Mutating a minibinder against a bacterial DUF1653 domain-containing protein

The binder covered a surface made of beta strands and neighboring loops on its target, a bacterial DUF1653 domain-containing protein. Leucines and isoleucines lay there among many lysines and an arginine. All structures and binding outcomes described here came from computation, and none was measured.

Target sequence: MGKLYKHFKGGIYKLLYIATHSETKEKLVVYRSLKDNKVYARPYSMFFEDVAPGIKRFTLIKLKRTP

Starting design, a 94-residue minibinder: GSPAEEEVSLSDEQERELEAIIRREFGGGISQERVNEYIQEAIEKYIVVKEEFPFESRRRNRAEFERALRRALADMLSEENADEIVEIFARAPQ

Computed backbone of the complex, before any changes:
């Protein structure tokens, strides 16, 4: 994947994988902090949810290239 | 509300300049795939440093922003090549 996201409290993260929890079967987002290279996982629904109306927990950073 | 997404863009000219610098840094035998990976890494460093300097802060403290960006790029590039890439990013839309 490799898409970049900005966390609502600050910080830039790179989405690495979508994983399946082997026991619960829940989808997990595996992602890395670009500041300290630590890797985290959290439920897919929590990664993509709003933390408040109109405020995303993680906002996609789109890289746009002119052809 | 907050933005659903943020955008970073480079012109064709800026991408060509970045490619030339990367090929100079890492040698003529480097594949296009590796060049693209290094360009992506440089853009990622730029994005991280920009997060530390909101738009208004970058205007007031341009030298500090450029030094921070140069330091970030020095992890992957020589000082001379990092300086050139800082200049390319300085021309990017704010």
């Amino acid at each position: 994947m490799g898409k970049l996201y900005k966390h609502f409290k600050g910080g830039i993260y790179k989405l690495l994988y979508i994983a399946t929890h082997s026991e619960t079967k829940e989808k997990l987002v595996v992602y890395r902090s670009l500041k300290d290279n630590k890797v985290y996982a959290r439920p897919y629904s929590m990664f993509f949810e709003d933390v408040a109306p109109g405020i995303k927990r993680f906002t996609l950073i789109k890289l746009k290239r002119t052809p | 509300g907050s933005p659903a997404e943020e955008e970073v863009s480079l012109s064709d000219e800026q991408e060509r300049e970045l490619e030339a610098i990367i090929r100079r840094e890492f040698g003529g035998g480097i594949s296009q795939e590796r060049v693209n990976e290094y360009i992506q890494e440089a853009i990622e460093k730029y994005i991280v440093v920009k997060e530390e300097f909101p738009f208004e802060s970058r205007r007031r403290n341009r030298a500090e922003f450029e030094r921070a960006l140069r330091r970030a790029l020095a992890d992957m590039l020589s000082e001379e090549n990092a300086d050139e890439i800082v200049e390319i990013f300085a021309r990017a839309p704010q």

The binder's first strand paired with the backbone of target L60, K62 and K64. Its N-terminal loop reached target G54, its first helix met target R65, and its second helix lay across target L4, I12, L34, I61 and L63. Each variant was made from, and compared with, the best design so far, called the working design.

The first variant, S2Y, replaced a loop serine that hydrogen-bonded to the backbone of target G54. The prediction was a probable wash. Tyrosine only grazed target G54 and I55, suggesting that the serine's bond mattered little in this setting. The starting design stayed in place.

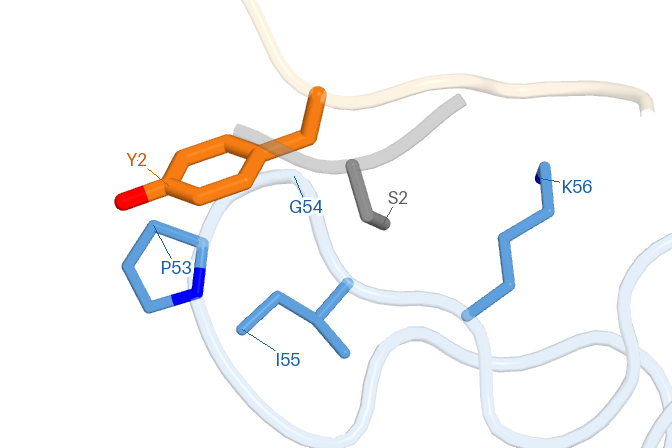
S2Y near target G54, I55 and K56, with the old side chain gray, the new one orange and target residues blue. Dashes in these pictures mark polar contacts in a single prediction; the text follows the consensus of the predictions, so the two can differ.

E5F/E6Y replaced two glutamates. Binder E5, in the loop, lay against target L60 and formed a salt bridge with K62, while binder E6, in the strand, formed one with target K6. Predicted affinity improved, and this became the working design. The phenylalanine rested on target L60 and K62, and the tyrosine covered target K6, T59 and I61 while preserving the strand pairing. The binder's loop also gained contacts with target K56. Lysine has a long hydrocarbon stem, so rings may have suited this patch better than charges, though neither mutation could take the credit alone.

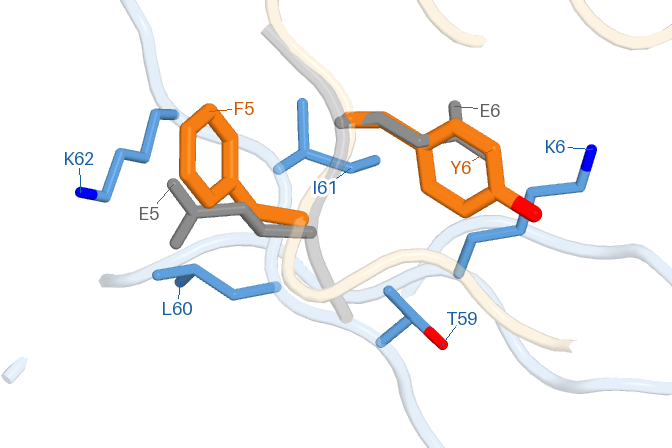
E5F/E6Y beside target K6, T59, L60, I61 and K62.

F5E/Y6L exchanged both rings, which had covered target K6 and T59 through K62. As a result, predicted affinity decreased. Glutamate touched only target L60, leucine kept the tyrosine's partners, and the loop lost contacts with target K56. Smaller side chains probably buried less surface.

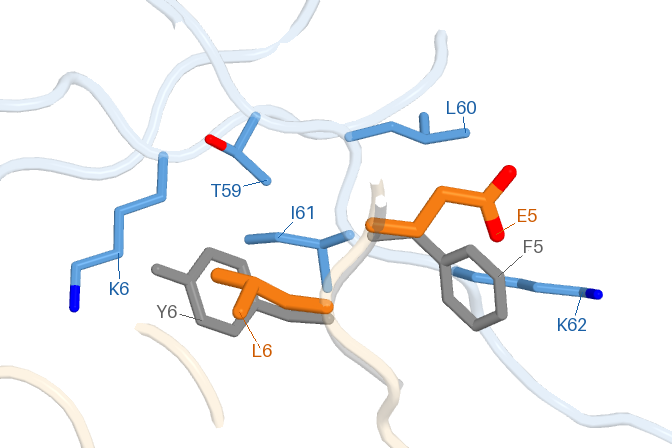
F5E/Y6L beside target K6, T59, L60, I61 and K62.

I47Q changed a second-helix isoleucine seated against target I12 and I61. It was computed to be strongly unfavorable. The binder could not be placed reliably, so its contacts were unknown. Burying a polar amide between two hydrocarbon side chains would probably be costly.

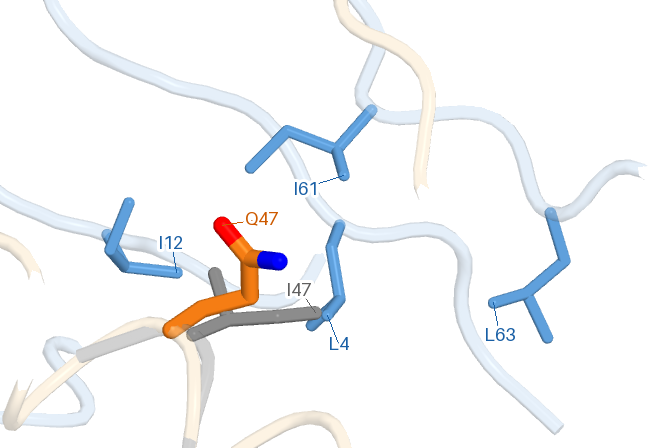
I47Q among target L4, I12, I61 and L63.

E7H altered a strand glutamate that lay along target K64 and paired with its charge. For this variant, modelled binding was lower. Histidine still touched the lysine but made no salt bridge, suggesting that negative charge was useful here.

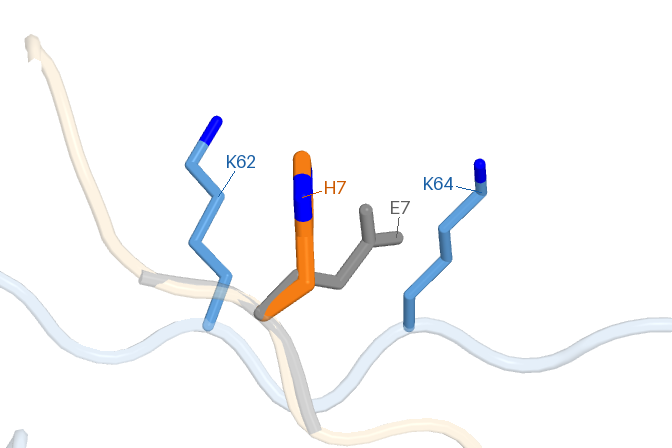
E7H near target K62 and K64.

E51R/E52D changed two second-helix glutamates. The first touched target I12 and formed a salt bridge with K6, and the second formed one with target K35. Predicted binding worsened sharply. Arginine contacted target G10 and I12 but sat near the like charge of K35, while aspartate found no lasting partner. Repulsion and the loss of both salt bridges were plausible causes.

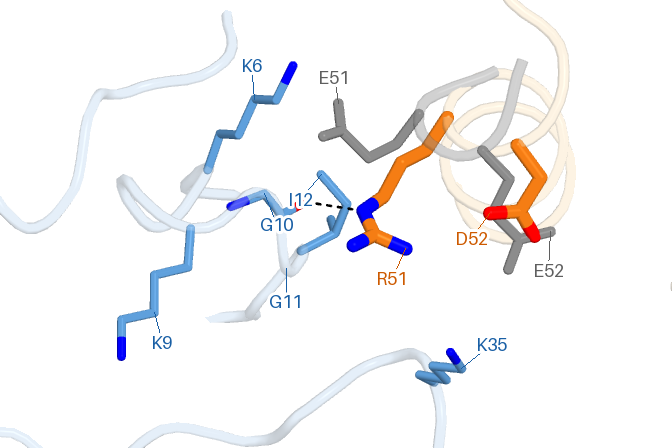
E51R/E52D near target K6, G10, I12 and K35.

Y6V replaced the strand tyrosine lying over target K6, T59 and I61. The prediction was a large impairment. Valine kept the backbone pairing, but of those three partners it reached only I61. Although valine generally suits strands, it was probably too short to cover this patch.

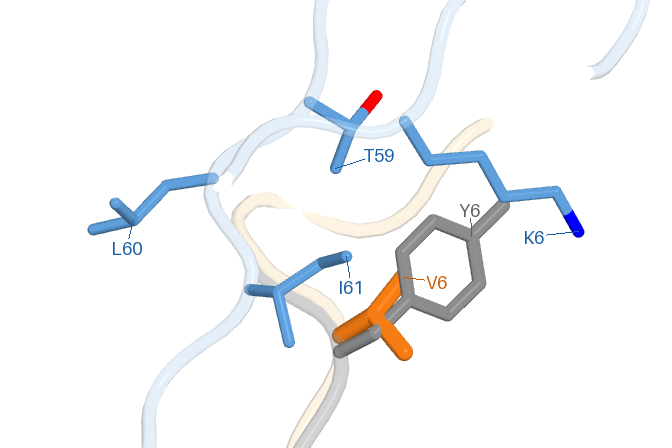
Y6V beside target K6, T59, L60 and I61.

P3Y/E51D changed a loop proline whose backbone bonded to target K56, along with the helix glutamate touching target K6 and I12. Computed affinity fell far below that of the working design. No dependable arrangement of the complex emerged, so contacts could not show which mutation was responsible.

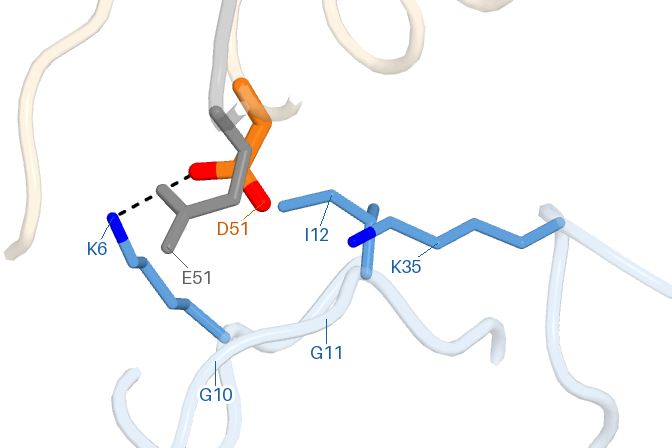
E51D, from P3Y/E51D, near target K6, G11, I12 and K35.

Y6V/V48I replaced the tyrosine over target K6, T59 and I61 and enlarged a second-helix valine touching target I12 and L34. As a result, expected affinity decreased greatly, and the binder's placement became uncertain. Y6V had already done badly alone, so V48I could only be said not to have rescued it.

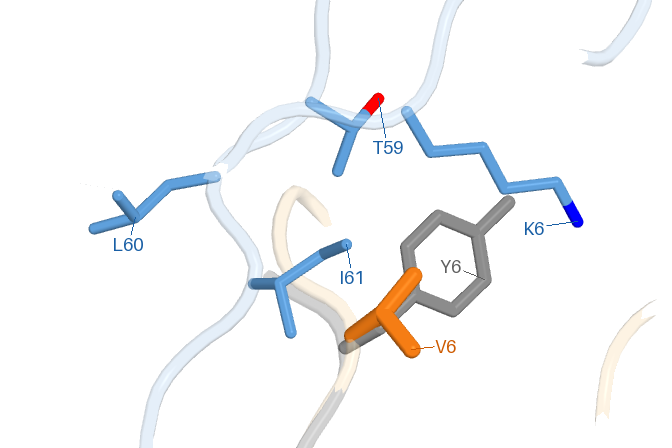
Y6V, from Y6V/V48I, beside target K6, T59, L60 and I61.

P3H/Q40Y altered the proline bonded to target K56 and a second-helix glutamate that brushed target L4 and L63. The pair was predicted to be very unfavorable. The binder sat differently, with histidine just reaching target K64 and tyrosine against target I12, L34 and K35. These contacts apparently made a poor substitute for the earlier arrangement.

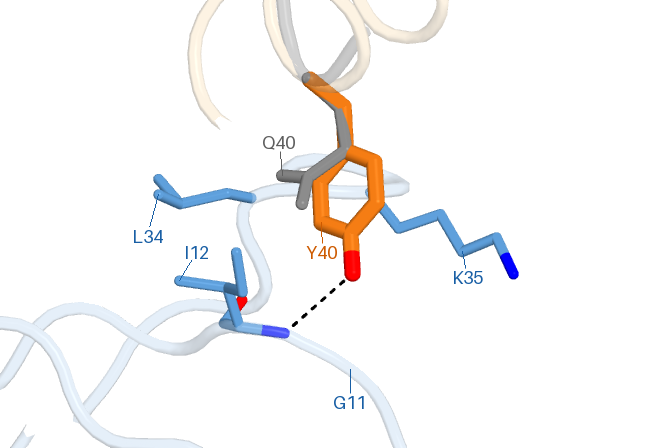
Q40Y near target G11, I12, L34 and K35, with the old binder laid onto the new pose.

F5L changed only the loop phenylalanine resting on target L60 and K62. For this variant, predicted binding was much lower, with no trustworthy model of the complex. Hydrophobic character alone seemed insufficient here, perhaps because the site needed a ring's broad, flat face.

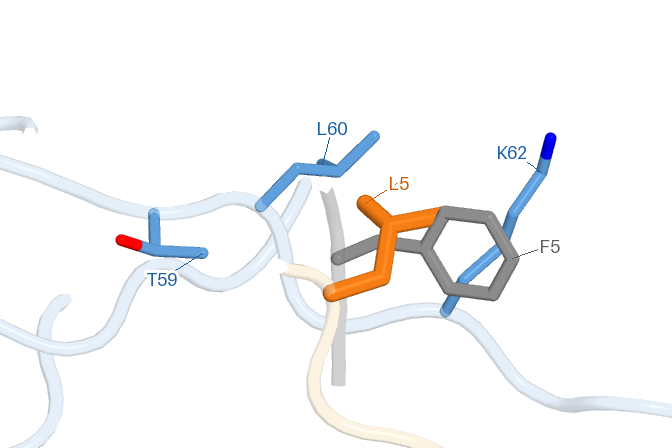
F5L near target T59, L60 and K62.

A4E replaced a loop alanine whose backbone bonded to target K56. Modelled binding held, and the mutation was not kept. Glutamate preserved that bond and added a salt bridge to the same lysine. Charge pairs on a surface often gain little because water competes for both partners, which may have applied here.

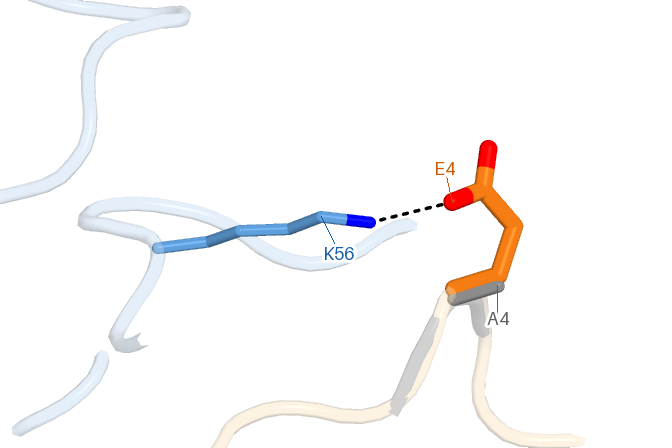
A4E beside target K56.

S2D/V8I changed the loop serine, which now contacted target G54, I55 and K56, and a strand valine that touched target L63 and paired with the backbone of K62 and K64. The prediction was a severe impairment. No reliable placement was found. Aspartate may have disturbed the loop, or isoleucine may have crowded the strand, but the effects could not be separated.

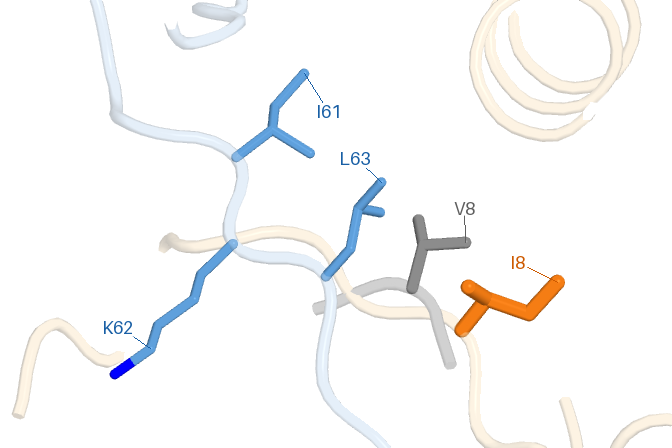
V8I, from S2D/V8I, beside target I61, K62 and L63.

E51D, by itself, shortened the helix glutamate that touched target I12 and formed a salt bridge with K6. Predicted affinity improved, and the mutation joined the working design. Aspartate kept those contacts and added a hydrogen bond to the backbone of target G11, so the shorter acid may have fitted more closely. The earlier loss with P3Y/E51D therefore probably came from P3Y or from the combination.

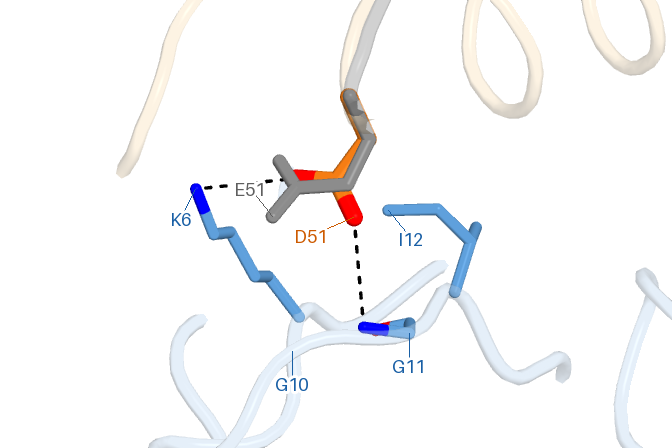
E51D near target K6, G10, G11 and I12.

Y6Q put an amide in place of the ring covering target K6, T59 and I61. As a result, computed affinity dropped steeply. Only the backbone pairing survived at this position, and the loop lost contacts with target K56. As with valine, strand pairing seemed insufficient without broad side-chain coverage.

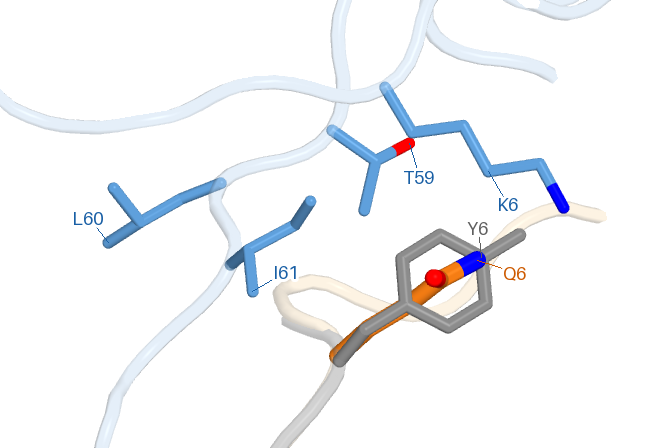
Y6Q beside target K6, T59, L60 and I61.

P3A/S9V changed the proline bonded to target K56 and a strand serine that skimmed target K64 and T66. The pair was modelled as strongly unfavorable. Valine settled against target K64, but alanine made no stable contact, and binder S2 lost interactions with target G54, I55 and K56. Proline's rigidity may have organized the loop, although it was never replaced alone.

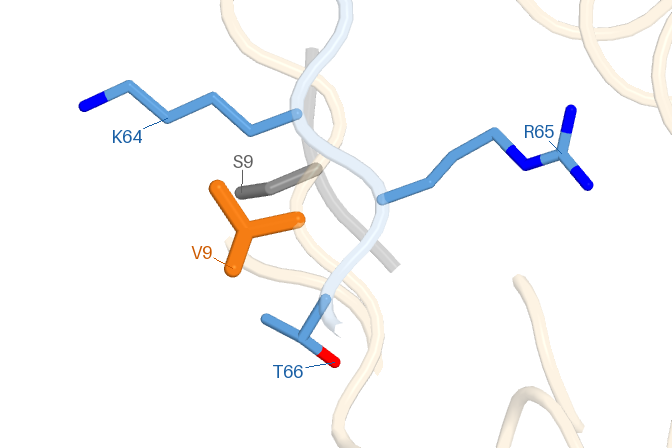
S9V, from P3A/S9V, near target K64, R65 and T66.

S9W greatly enlarged the same serine at the edge of target K64 and T66. Predicted binding was steady, and serine was retained. Tryptophan spread over target K64, R65 and T66, while binder D51 lost its bond to target G11. The changes may have cancelled, or the added contact may have been worth little.

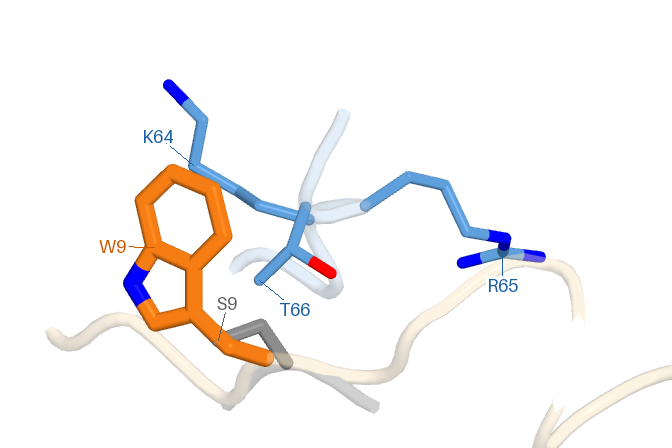
S9W near target K64, R65 and T66.

D12G/E15Y altered the first helix, where the aspartate had no persistent target contact and the glutamate formed a salt bridge with target R65. Predicted binding improved, and both mutations entered the working design. Glycine made a backbone hydrogen bond with target T66, and tyrosine lay against target R65, although binder R16 now approached that like charge. Glycine's flexibility may have extended the backbone pairing, and rings often suit arginine's flat end, but neither contribution was isolated.

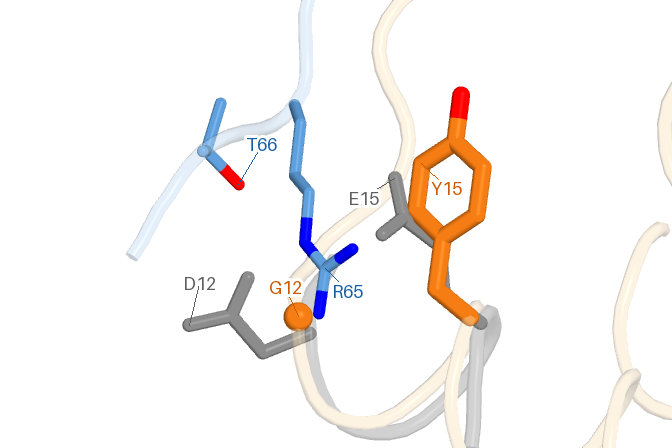
D12G/E15Y beside target R65 and T66.

S2F/I43T replaced the loop serine contacting target G54, I55 and K56 and a second-helix isoleucine resting on target L63. The prediction was a probable impairment. Phenylalanine reached target F8 and I55, but the loop's hydrogen bonds to target K56 disappeared, and threonine scarcely met target L63. Either loss could have explained the decline.

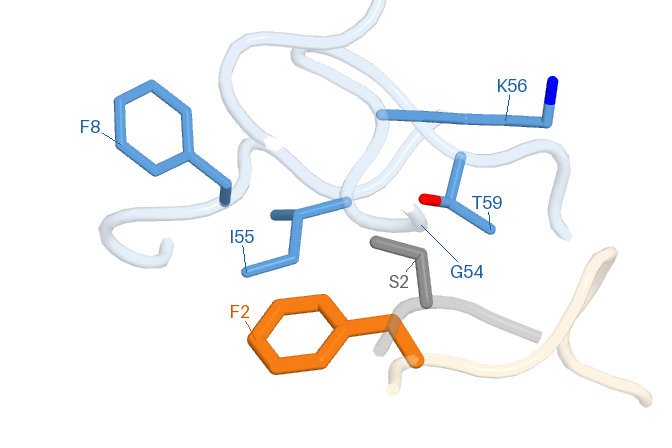
S2F, from S2F/I43T, near target F8, G54, I55 and K56.

The best design overall carried E5F/E6Y/D12G/E15Y/E51D. Its interface was modelled with confidence, and it was predicted to bind far better than the starting design.

Final design: GSPAFYEVSLSGEQYRELEAIIRREFGGGISQERVNEYIQEAIEKYIVVKDEFPFESRRRNRAEFERALRRALADMLSEENADEIVEIFARAPQ

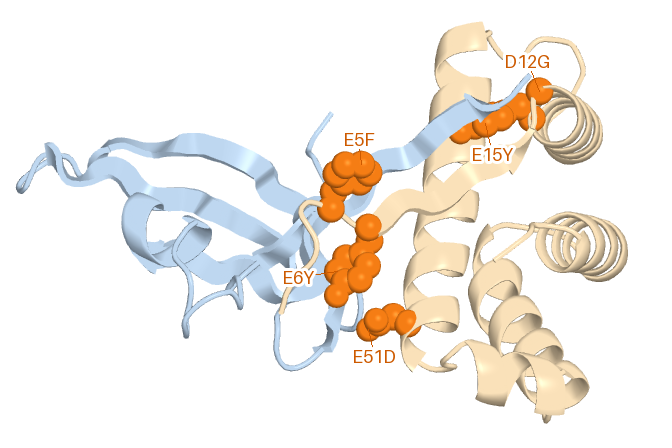
The final complex, with the target pale blue, the binder pale orange and side chains that differ from the start as orange spheres.

For this target, the predictions favored continuous backbone pairing, from binder positions 6, 8, 10 and 12 to target L60, K62, K64 and T66. They favored aromatic side chains at one end, with binder F5 over target L60 and K62 and binder Y6 over target K6, T59 and I61. At the other end they favored binder G12 and Y15 as a pair. On the binder's second helix, they favored hydrophobic I47, flanked by I43 and V48, against the target's leucines and isoleucines. Acids suited particular sites, notably binder D51 beside target K6 and binder E7 beside target K64, but an extra salt bridge at position 4 or extra bulk at position 9 brought no clear gain.

The predictions argued against removing the ring at binder position 5 or 6 and against a polar residue at 47. Less certainly, because these mutations came in pairs, they also disfavored positive charge at 51, a smaller polar residue at 43, and replacing binder S2 or P3 once the loop had engaged target K56.